Mutating a minibinder against an actinomycete HAD-IIA family hydrolase

The starting design is a 72-residue minibinder that lies along the C-terminal region of its target, an HAD-IIA family hydrolase from Actinomycetota. The structures and binding outcomes described here are all computed, and none is measured.

Target sequence: MSWALDLDGVVWLGTDDIPGAADAVARLQAAGEKVLFVTNNSGRRVADVEAKLASHGIDAMGGVITSGMAAAQMVEPGETVVGLCGPGAREELEARGAIVVREGPADTVVVGFHEDFDFWGLTAGVQAVLGGARLLGTNEDASWPAEDGIRPGAGALVAAVATAAGATPQFAGKPHRPICDLVLDAAGPTGTVVGDRPDTDGLLARALGWKFAMVLSGVMGDDDMPFDPVPDSVHADLAAVVDEALR

Starting binder: QWYLKMYRVSEDHITLYLERDGEDYTAPVTKDQFDSFQISGGNVYLEITGTIEKDGDKRTVTIDDAEEVEKQ

Co-folded model of the target and the binder:
Amino acid sequence: MSWALDLDGVVWLGTDDIPGAADAVARLQAAGEKVLFVTNNSGRRVADVEAKLASHGIDAMGGVITSGMAAAQMVEPGETVVGLCGPGAREELEARGAIVVREGPADTVVVGFHEDFDFWGLTAGVQAVLGGARLLGTNEDASWPAEDGIRPGAGALVAAVATAAGATPQFAGKPHRPICDLVLDAAGPTGTVVGDRPDTDGLLARALGWKFAMVLSGVMGDDDMPFDPVPDSVHADLAAVVDEALR
Amino acid sequence: QWYLKMYRVSEDHITLYLERDGEDYTAPVTKDQFDSFQISGGNVYLEITGTIEKDGDKRTVTIDDAEEVEKQ
């Protein structure tokens, strides 16, 4: 059986462990189950995600899939790409064989989360798109909760380019086809998505044709029922999901 | 024929969220009962042997046995 686990609200919450999550992952892996860690965070390198998993006692076993990896699947080797993105997505684009530039004529503009987004980067992306480049976003997430309040996500940065260029972006991350293709290629046609967000993880499960096991260890609770899309099952946390699955 | 929308796993039991003829029901079951039904997940159709109880807006089913079936 195959598993696609979200990170935030499933494995950890901010810097904190979710109790029993590391043991639950280890139990799936010991049972011979395929475990993937699927995130819309395109800013971090895969190695940095693996290091964070290790700091929580989890061996990724090559199972990390990011929206940066998914965006890289949407470009061909040898394409010139204006990269409005962090080091994670940049690394994946370069590994794909793309020529990542800061500005100028390009085949594609890739926008992903990065904190050094500025007017001149925005200008470079807009001018490349007006010059004929495709506009790709790593993910649609408009915002995310930080300790100092809501911060903009990759979707807001994509929208800035799209608005000024008059372009319709294509997206790579959950629940879109590029990240689904990576999951299906790694884990096959049958599995379970575990997540705390129906509007990303639930939609990913529907797009894959997989089951959706929802957890309440993130920001949603029983009082937020009914959920849309409807999960197959609801559990307190990942440990409870794995207890049922392996019982 | 009943439609199982989803189920909720609690510490000591499982609650089935069911629909029949446009009405919503809940059915608490033990984990051992749930395992005996061999249900493949949510979003499936069931044949249920049991007793319906209605108390105001609350509709519950006490399940004696259940079996996953194909949609008719």
């Amino acid at each position: 059986m195959s598993w696609a686990l979200d990170l935030d609200g499933v494995v950890w919450l901010g810097t904190d462990d979710i109790p029993g999550a590391a043991d639950a992952v280890a139990r799936l892996q010991a049972a011979g189950e395929k475990v993937l860690f699927v995130t819309n965070n395109s800013g971090r390198r895969v190695a940095d995600v693996e290091a964070k998993l290790a700091s929580h006692g989890i061996d990724a076993m090559g199972g990390v899939i990011t929206s940066g990896m998914a965006a890289a699947q949407m470009v061909e080797p040898g394409e010139t790409v204006v990269g409005l993105c962090g080091p994670g997505a940049r690394e994946e684009l370069e590994a794909r064989g793309a020529i990542v530039v800061r500005e100028g004529p390009a085949d594609t503009v890739v926008v992903g989360f990065h904190e050094d987004f500025d007017f001149w980067g925005l200008t470079a992306g807009v001018q490349a798109v007006l010059g004929g480049a495709r506009l790709l976003g790593t993910n649609e997430d408009a915002s995310w909760p930080a300790e100092d309040g809501i911060r903009p996500g990759a979707g807001a940065l994509v929208a800035a380019v799209a608005t000024a260029a008059g372009a319709t972006p294509q997206f790579a991350g959950k629940p879109h086809r590029p990240i689904c293709d990576l999951v299906l290629d790694a884990a096959g046609p049958t599995g379970t998505v575990v997540g705390d967000r129906p509007d990303t993880d639930g939609l990913l499960a529907r797009a894959l044709g997989w089951k959706f096991a929802m957890v309440l260890s993130g920001v949603m609770g029983d009082d937020d029922m009914p959920f849309d899309p409807v999960p197959d099952s609801v559990h307190a946390d990942l440990a409870a999901v794995v207890d049922e699955a392996l019982r | 024929q009943w439609y199982l929308k989803m189920y909720r796993v609690s510490e000591d039991h499982i609650t089935l969220y069911l629909e029949r003829d446009g009405e919503d029901y809940t059915a608490p079951v033990t984990k051992d009962q749930f395992d005996s039904f061999q249900i493949s997940g949510g979003n499936v159709y069931l044949e249920i042997t049991g007793t319906i109880e209605k108390d105001g807006d609350k509709r519950t089913v006490t399940i004696d046995d259940a079996e996953e079936v194909e949609k008719q």

The binder's first strand pairs with a target strand, with Y7 and V9 making backbone hydrogen bonds to the target's D232 and V234. Binder residues M6, R8 and Y17 face the surface around target M225 and V234, while Y7 reaches toward target E244. Farther out, D35 in the binder's helix forms a salt bridge with target R247, and its loop residues S40 and G42 hydrogen-bond to target K211 and D232. Each trial mutates the template, meaning the best design so far, and is compared with it.

Trial 1 is M6T, in the binder's first strand, where the methionine packs against target M225, V230, P231 and V234. The variant ranks worse. Threonine keeps only V230 of these packing partners and hydrogen-bonds to the target backbone at P231, D232 and S233. A backbone bond with target D232 disappears at binder Y7 and appears at G42. The new polar contacts apparently cannot replace the reach of a long nonpolar side chain.

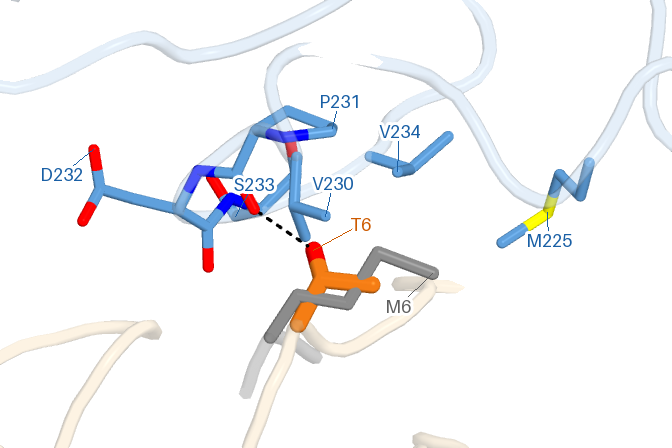
M6T beside target M225, V230, P231 and V234, with the old side chain in gray, the new one in orange and target residues in blue. These views use one predicted model apiece and draw its polar contacts as dashes; the text counts only contacts that most of the models share.

Trial 2, M6G, removes the side chain that spans those same four target residues. The predicted loss is large, and no reliable binding pose emerges. Glycine offers nothing to pack and makes a strand more flexible, either of which could contribute. Both replacements suggest that this hydrophobic patch needs filling.

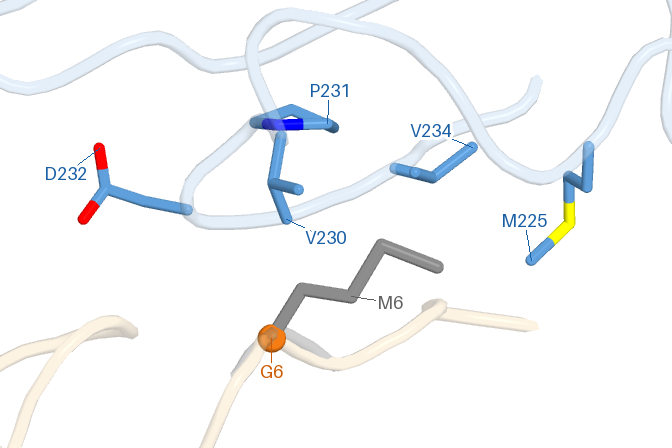
M6G laid onto the template's pose, near target M225, V230, P231 and V234.

Trial 3 is Y7V. Besides pairing through its backbone, this binder tyrosine packs on target S233 and E244 and hydrogen-bonds to E244. The modelled interface deteriorates sharply. Valine preserves the strand pairing and the S233 contact but does not reach E244. Binder G42 and N43 gain hydrogen bonds to target D232, while binder D35 now sits near the like charge of E244. Valine suits strands well, so the likely problem is the missing ring and hydroxyl, perhaps compounded by that repulsion.

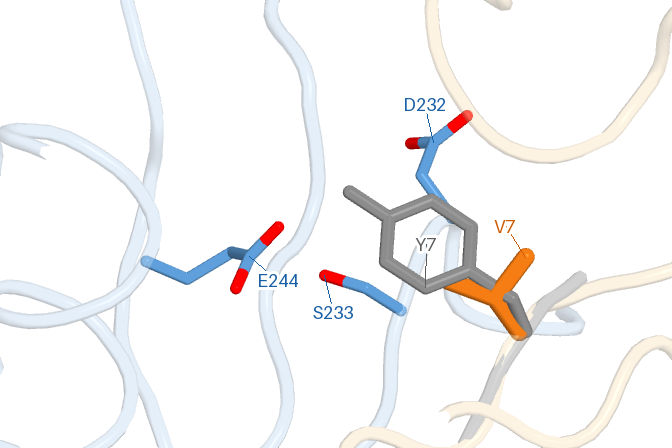
Y7V with target D232, S233 and E244.

Trial 4, D32E, lengthens an acidic residue in the binder's helix that has no persistent contact with the target. The mutation is predicted to be harmless, with no real gain either. Glutamate also stays clear of the target, which probably explains the indifference. The template keeps D32.

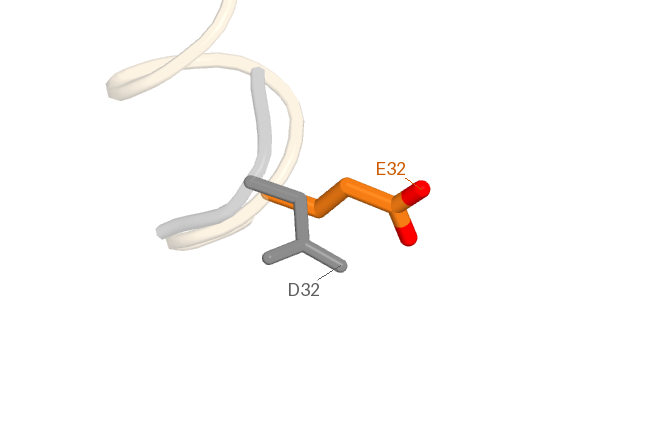
D32E, with no target residue near enough to draw.

Trial 5 combines V9A/Y17N/S40K. In the binder, V9 pairs with target V234 and packs on H235, Y17 on the second strand rests against target M225, and S40 makes a backbone hydrogen bond to target K211. The combination ranks far worse. It cannot be placed on the target with confidence, so there are no new contacts to read. Smaller side chains at 9 and 17 could cost packing, and a lysine near K211 could be repelled, but these effects cannot be separated.

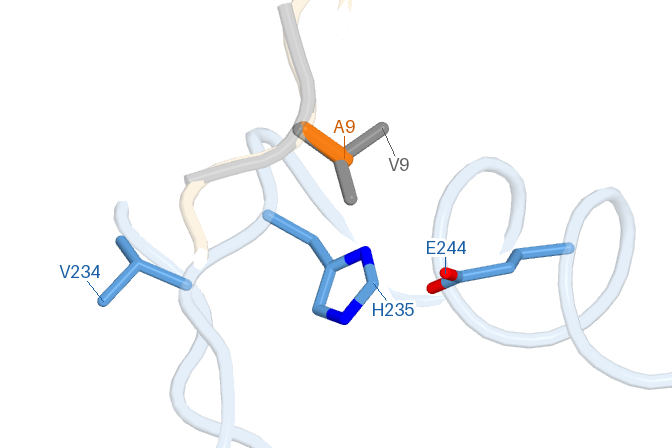
V9A with target V234, H235 and E244.

Trial 6 is Y7M/K31S/G41D. Binder Y7 holds target E244, K31 in the helix only grazes target R247, and G41 in the loop brushes target K211 and D232. Together the mutations are computed to be strongly unfavorable. Methionine keeps the backbone pairing and S233 contact but loses E244, as valine does. S31 remains marginal, D41 packs against K211 and forms a salt bridge with it, and binder N43 gains a hydrogen bond to D232. Losing the tyrosine is a plausible cause given trial 3, though the other mutations may contribute. The new salt bridge does not rescue the set.

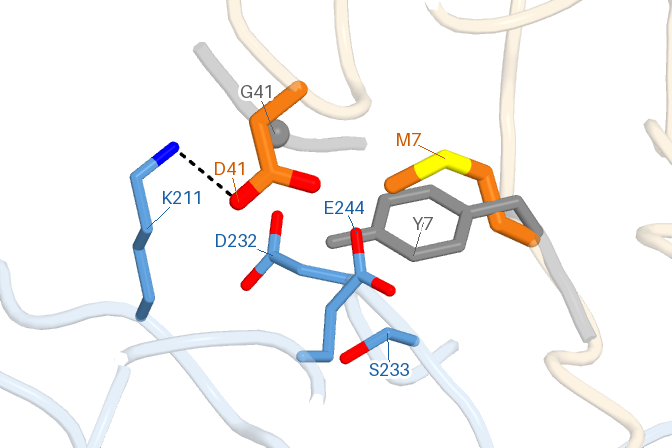
Y7M and G41D with target K211, D232, S233 and E244.

Trial 7 is R8N/Y17F/S40Q. Binder R8, in the first strand, forms a salt bridge with target D222 and packs on V234, while Y17 touches target M225 and S40 bonds to target K211. A large predicted loss follows, and the pose is uncertain. Asparagine has neither the charge nor the length of arginine, phenylalanine lacks the tyrosine hydroxyl, and glutamine adds bulk to the loop. Which of these matters is unresolved.

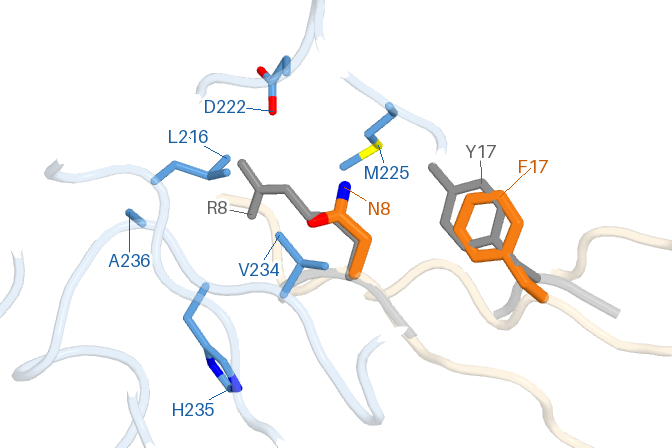
R8N and Y17F with target L216, D222, M225 and V234.

Trial 8, S40D/G41E/G42Y, rewrites the binder loop. S40 and G42 make backbone hydrogen bonds to target K211 and D232 respectively, and G41 lightly touches both. This set is predicted to be very harmful, leaving no dependable pose. Glycines allow backbone turns that other residues adopt poorly, so replacing both may distort the loop. The added acids could also be repelled by D232, despite the nearby lysine.

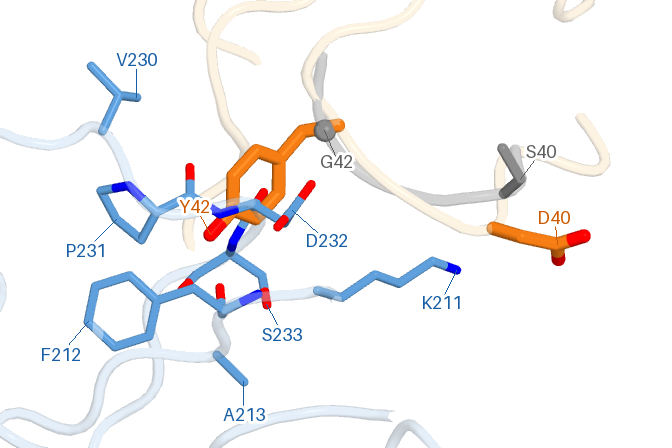
S40D and G42Y laid onto the template's pose, near target K211, P231, D232 and S233.

Trial 9 is K5V/M6G/Y7K, along the binder's first strand. K5 skims target V230 and P231, M6 covers the hydrophobic patch, and Y7 pairs with the target strand and bonds to E244. The variant ranks far below the template, with no convincing placement on the target. M6G alone produces a similar outcome, so little can be inferred about the other two mutations.

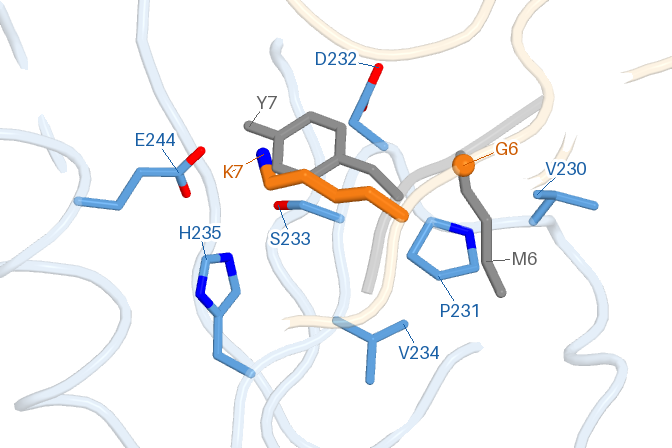
Y7K and M6G laid onto the template's pose, near target V230, P231, V234 and E244.

Trial 10, Y17W, enlarges the binder ring that lies against target M225. The change is computed to be unfavorable. Tryptophan still packs on M225 and finds no additional partner, so the contacts do not explain the decline.

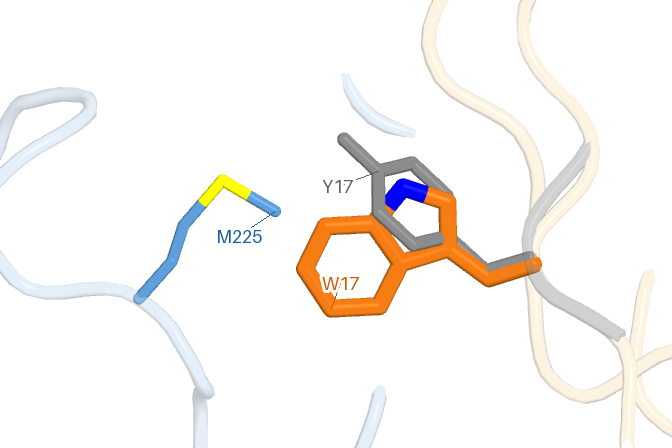
Y17W beside target M225.

Trial 11 is R8W, replacing the binder arginine that packs on target V234 and pairs its charge with D222. The modelled interface improves. The salt bridge is gone, but tryptophan packs against target L216, D222, M225, F227 and V234. A broad ring probably suits this mostly hydrophobic surface better than a charged group does, and an exposed salt bridge often contributes little because water competes for both partners. R8W is carried into the template.

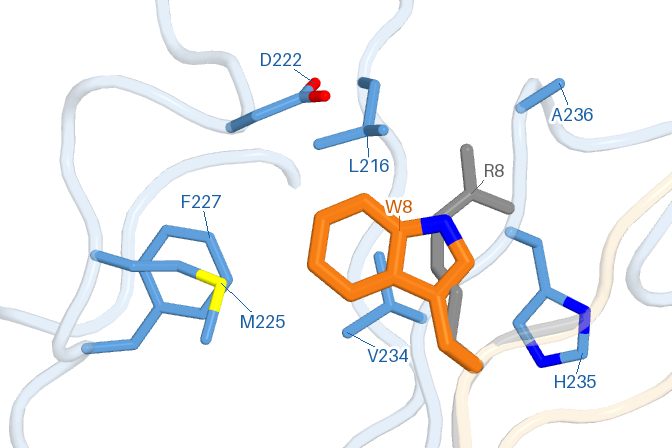
R8W among target L216, D222, M225, F227 and V234.

Trial 12 is Y3H/S10D/F37W, in the binder's first strand, the following loop and the helix, respectively. None of the original residues has a lasting contact with the target. The result is a predicted gain. The new residues have no such contacts either, so the interface offers no explanation. An effect on the binder's own fold is possible, but no single mutation can be credited. All three join W8 in the template.

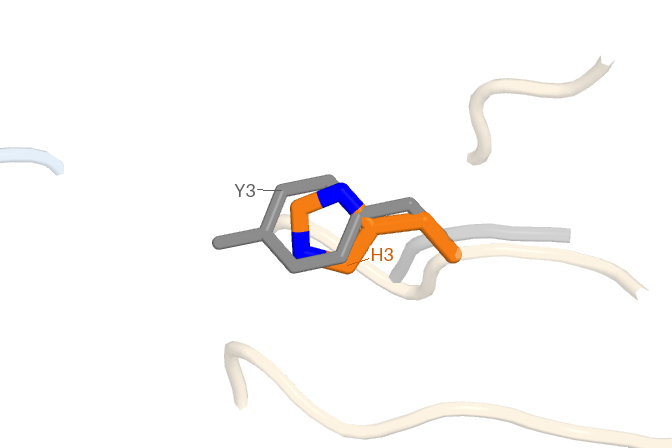
Y3H, with no target residue close enough to show.

Trial 13, F34L, alters a residue in the binder's helix that makes only glancing contact with target E244. It ranks worse than the template. Leucine touches E244 just as lightly, leaving the cause unclear. The larger ring may help support the helix within the binder.

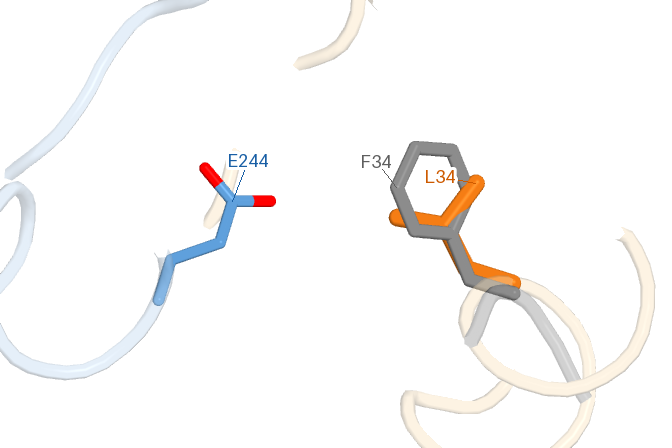
F34L near target E244.

Trial 14 is W2F/M6G/Y7K, all in the binder's first strand. W2 has no regular target partner. In the current template, M6 packs on target M225, V230 and P231, and Y7 retains its strand pairing and E244 bond while also packing on D232. The predicted loss is severe, and no trustworthy pose is found. Even with W8 present, the interface apparently cannot absorb this set, which again includes M6G.

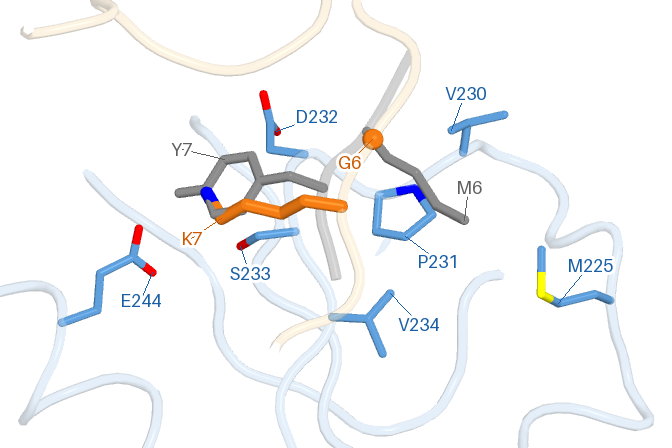
Y7K and M6G laid onto the template's pose, near target M225, V230, P231 and E244.

Trial 15 is Y17K/K31N/D35Y. Binder Y17 packs on target M225, K31 grazes target R247, and D35 forms the salt bridge with R247. The combination is predicted to be harmful. Neither K17 nor N31 holds a target contact. Y35 gives up the salt bridge, instead packing on target E244 and R247 and hydrogen-bonding to E244. Binder M6 also trades target M225 for V234. Reduced coverage of M225 and the lost charge pair are both plausible causes, though neither is isolated.

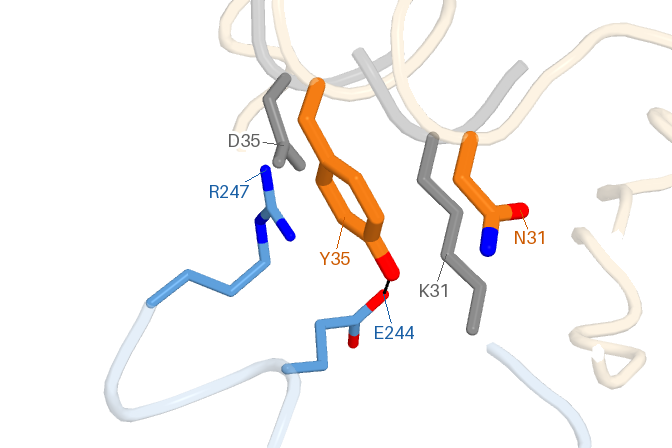
D35Y and K31N with target E244 and R247.

The best design overall is the template from trial 12, carrying Y3H/R8W/S10D/F37W. It ranks far better than the starting design, and its interface is predicted with confidence.

Final binder: QWHLKMYWVDEDHITLYLERDGEDYTAPVTKDQFDSWQISGGNVYLEITGTIEKDGDKRTVTIDDAEEVEKQ

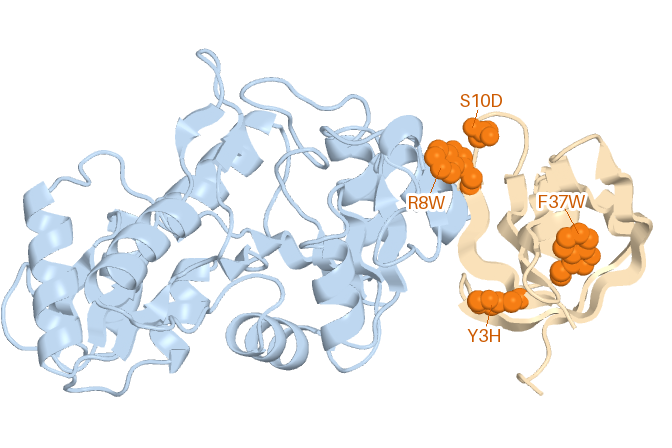
The whole final complex, with the target in pale blue, the binder in pale orange and side chains that differ from the start as orange spheres.

For this target, the predictions favor a binder strand that pairs with D232 and V234 through positions 7 and 9, with large side chains covering the adjoining surface. Binder position 6 favors a long nonpolar residue such as methionine against target M225, V230 and P231. Position 7 favors tyrosine, which both packs on and hydrogen-bonds to target E244. Position 8 does better with tryptophan, spread over target L216, M225, F227 and V234, than with an arginine salt bridge.

Around this core, the predictions favor keeping binder Y17 against target M225 and F34 in the helix. They also support retaining binder V9 beside target H235, D35 opposite target R247, and the small loop residues at 40 to 42, although these are changed only in combinations. H3, D10 and W37 are favored as a group, for reasons the contacts do not reveal. The changes to avoid are shrinking position 6, replacing the tyrosine at 7, enlarging the ring at 17, and loading the loop with bulky or charged residues. In these models, new hydrogen bonds or salt bridges do not make up for lost packing along the central strand.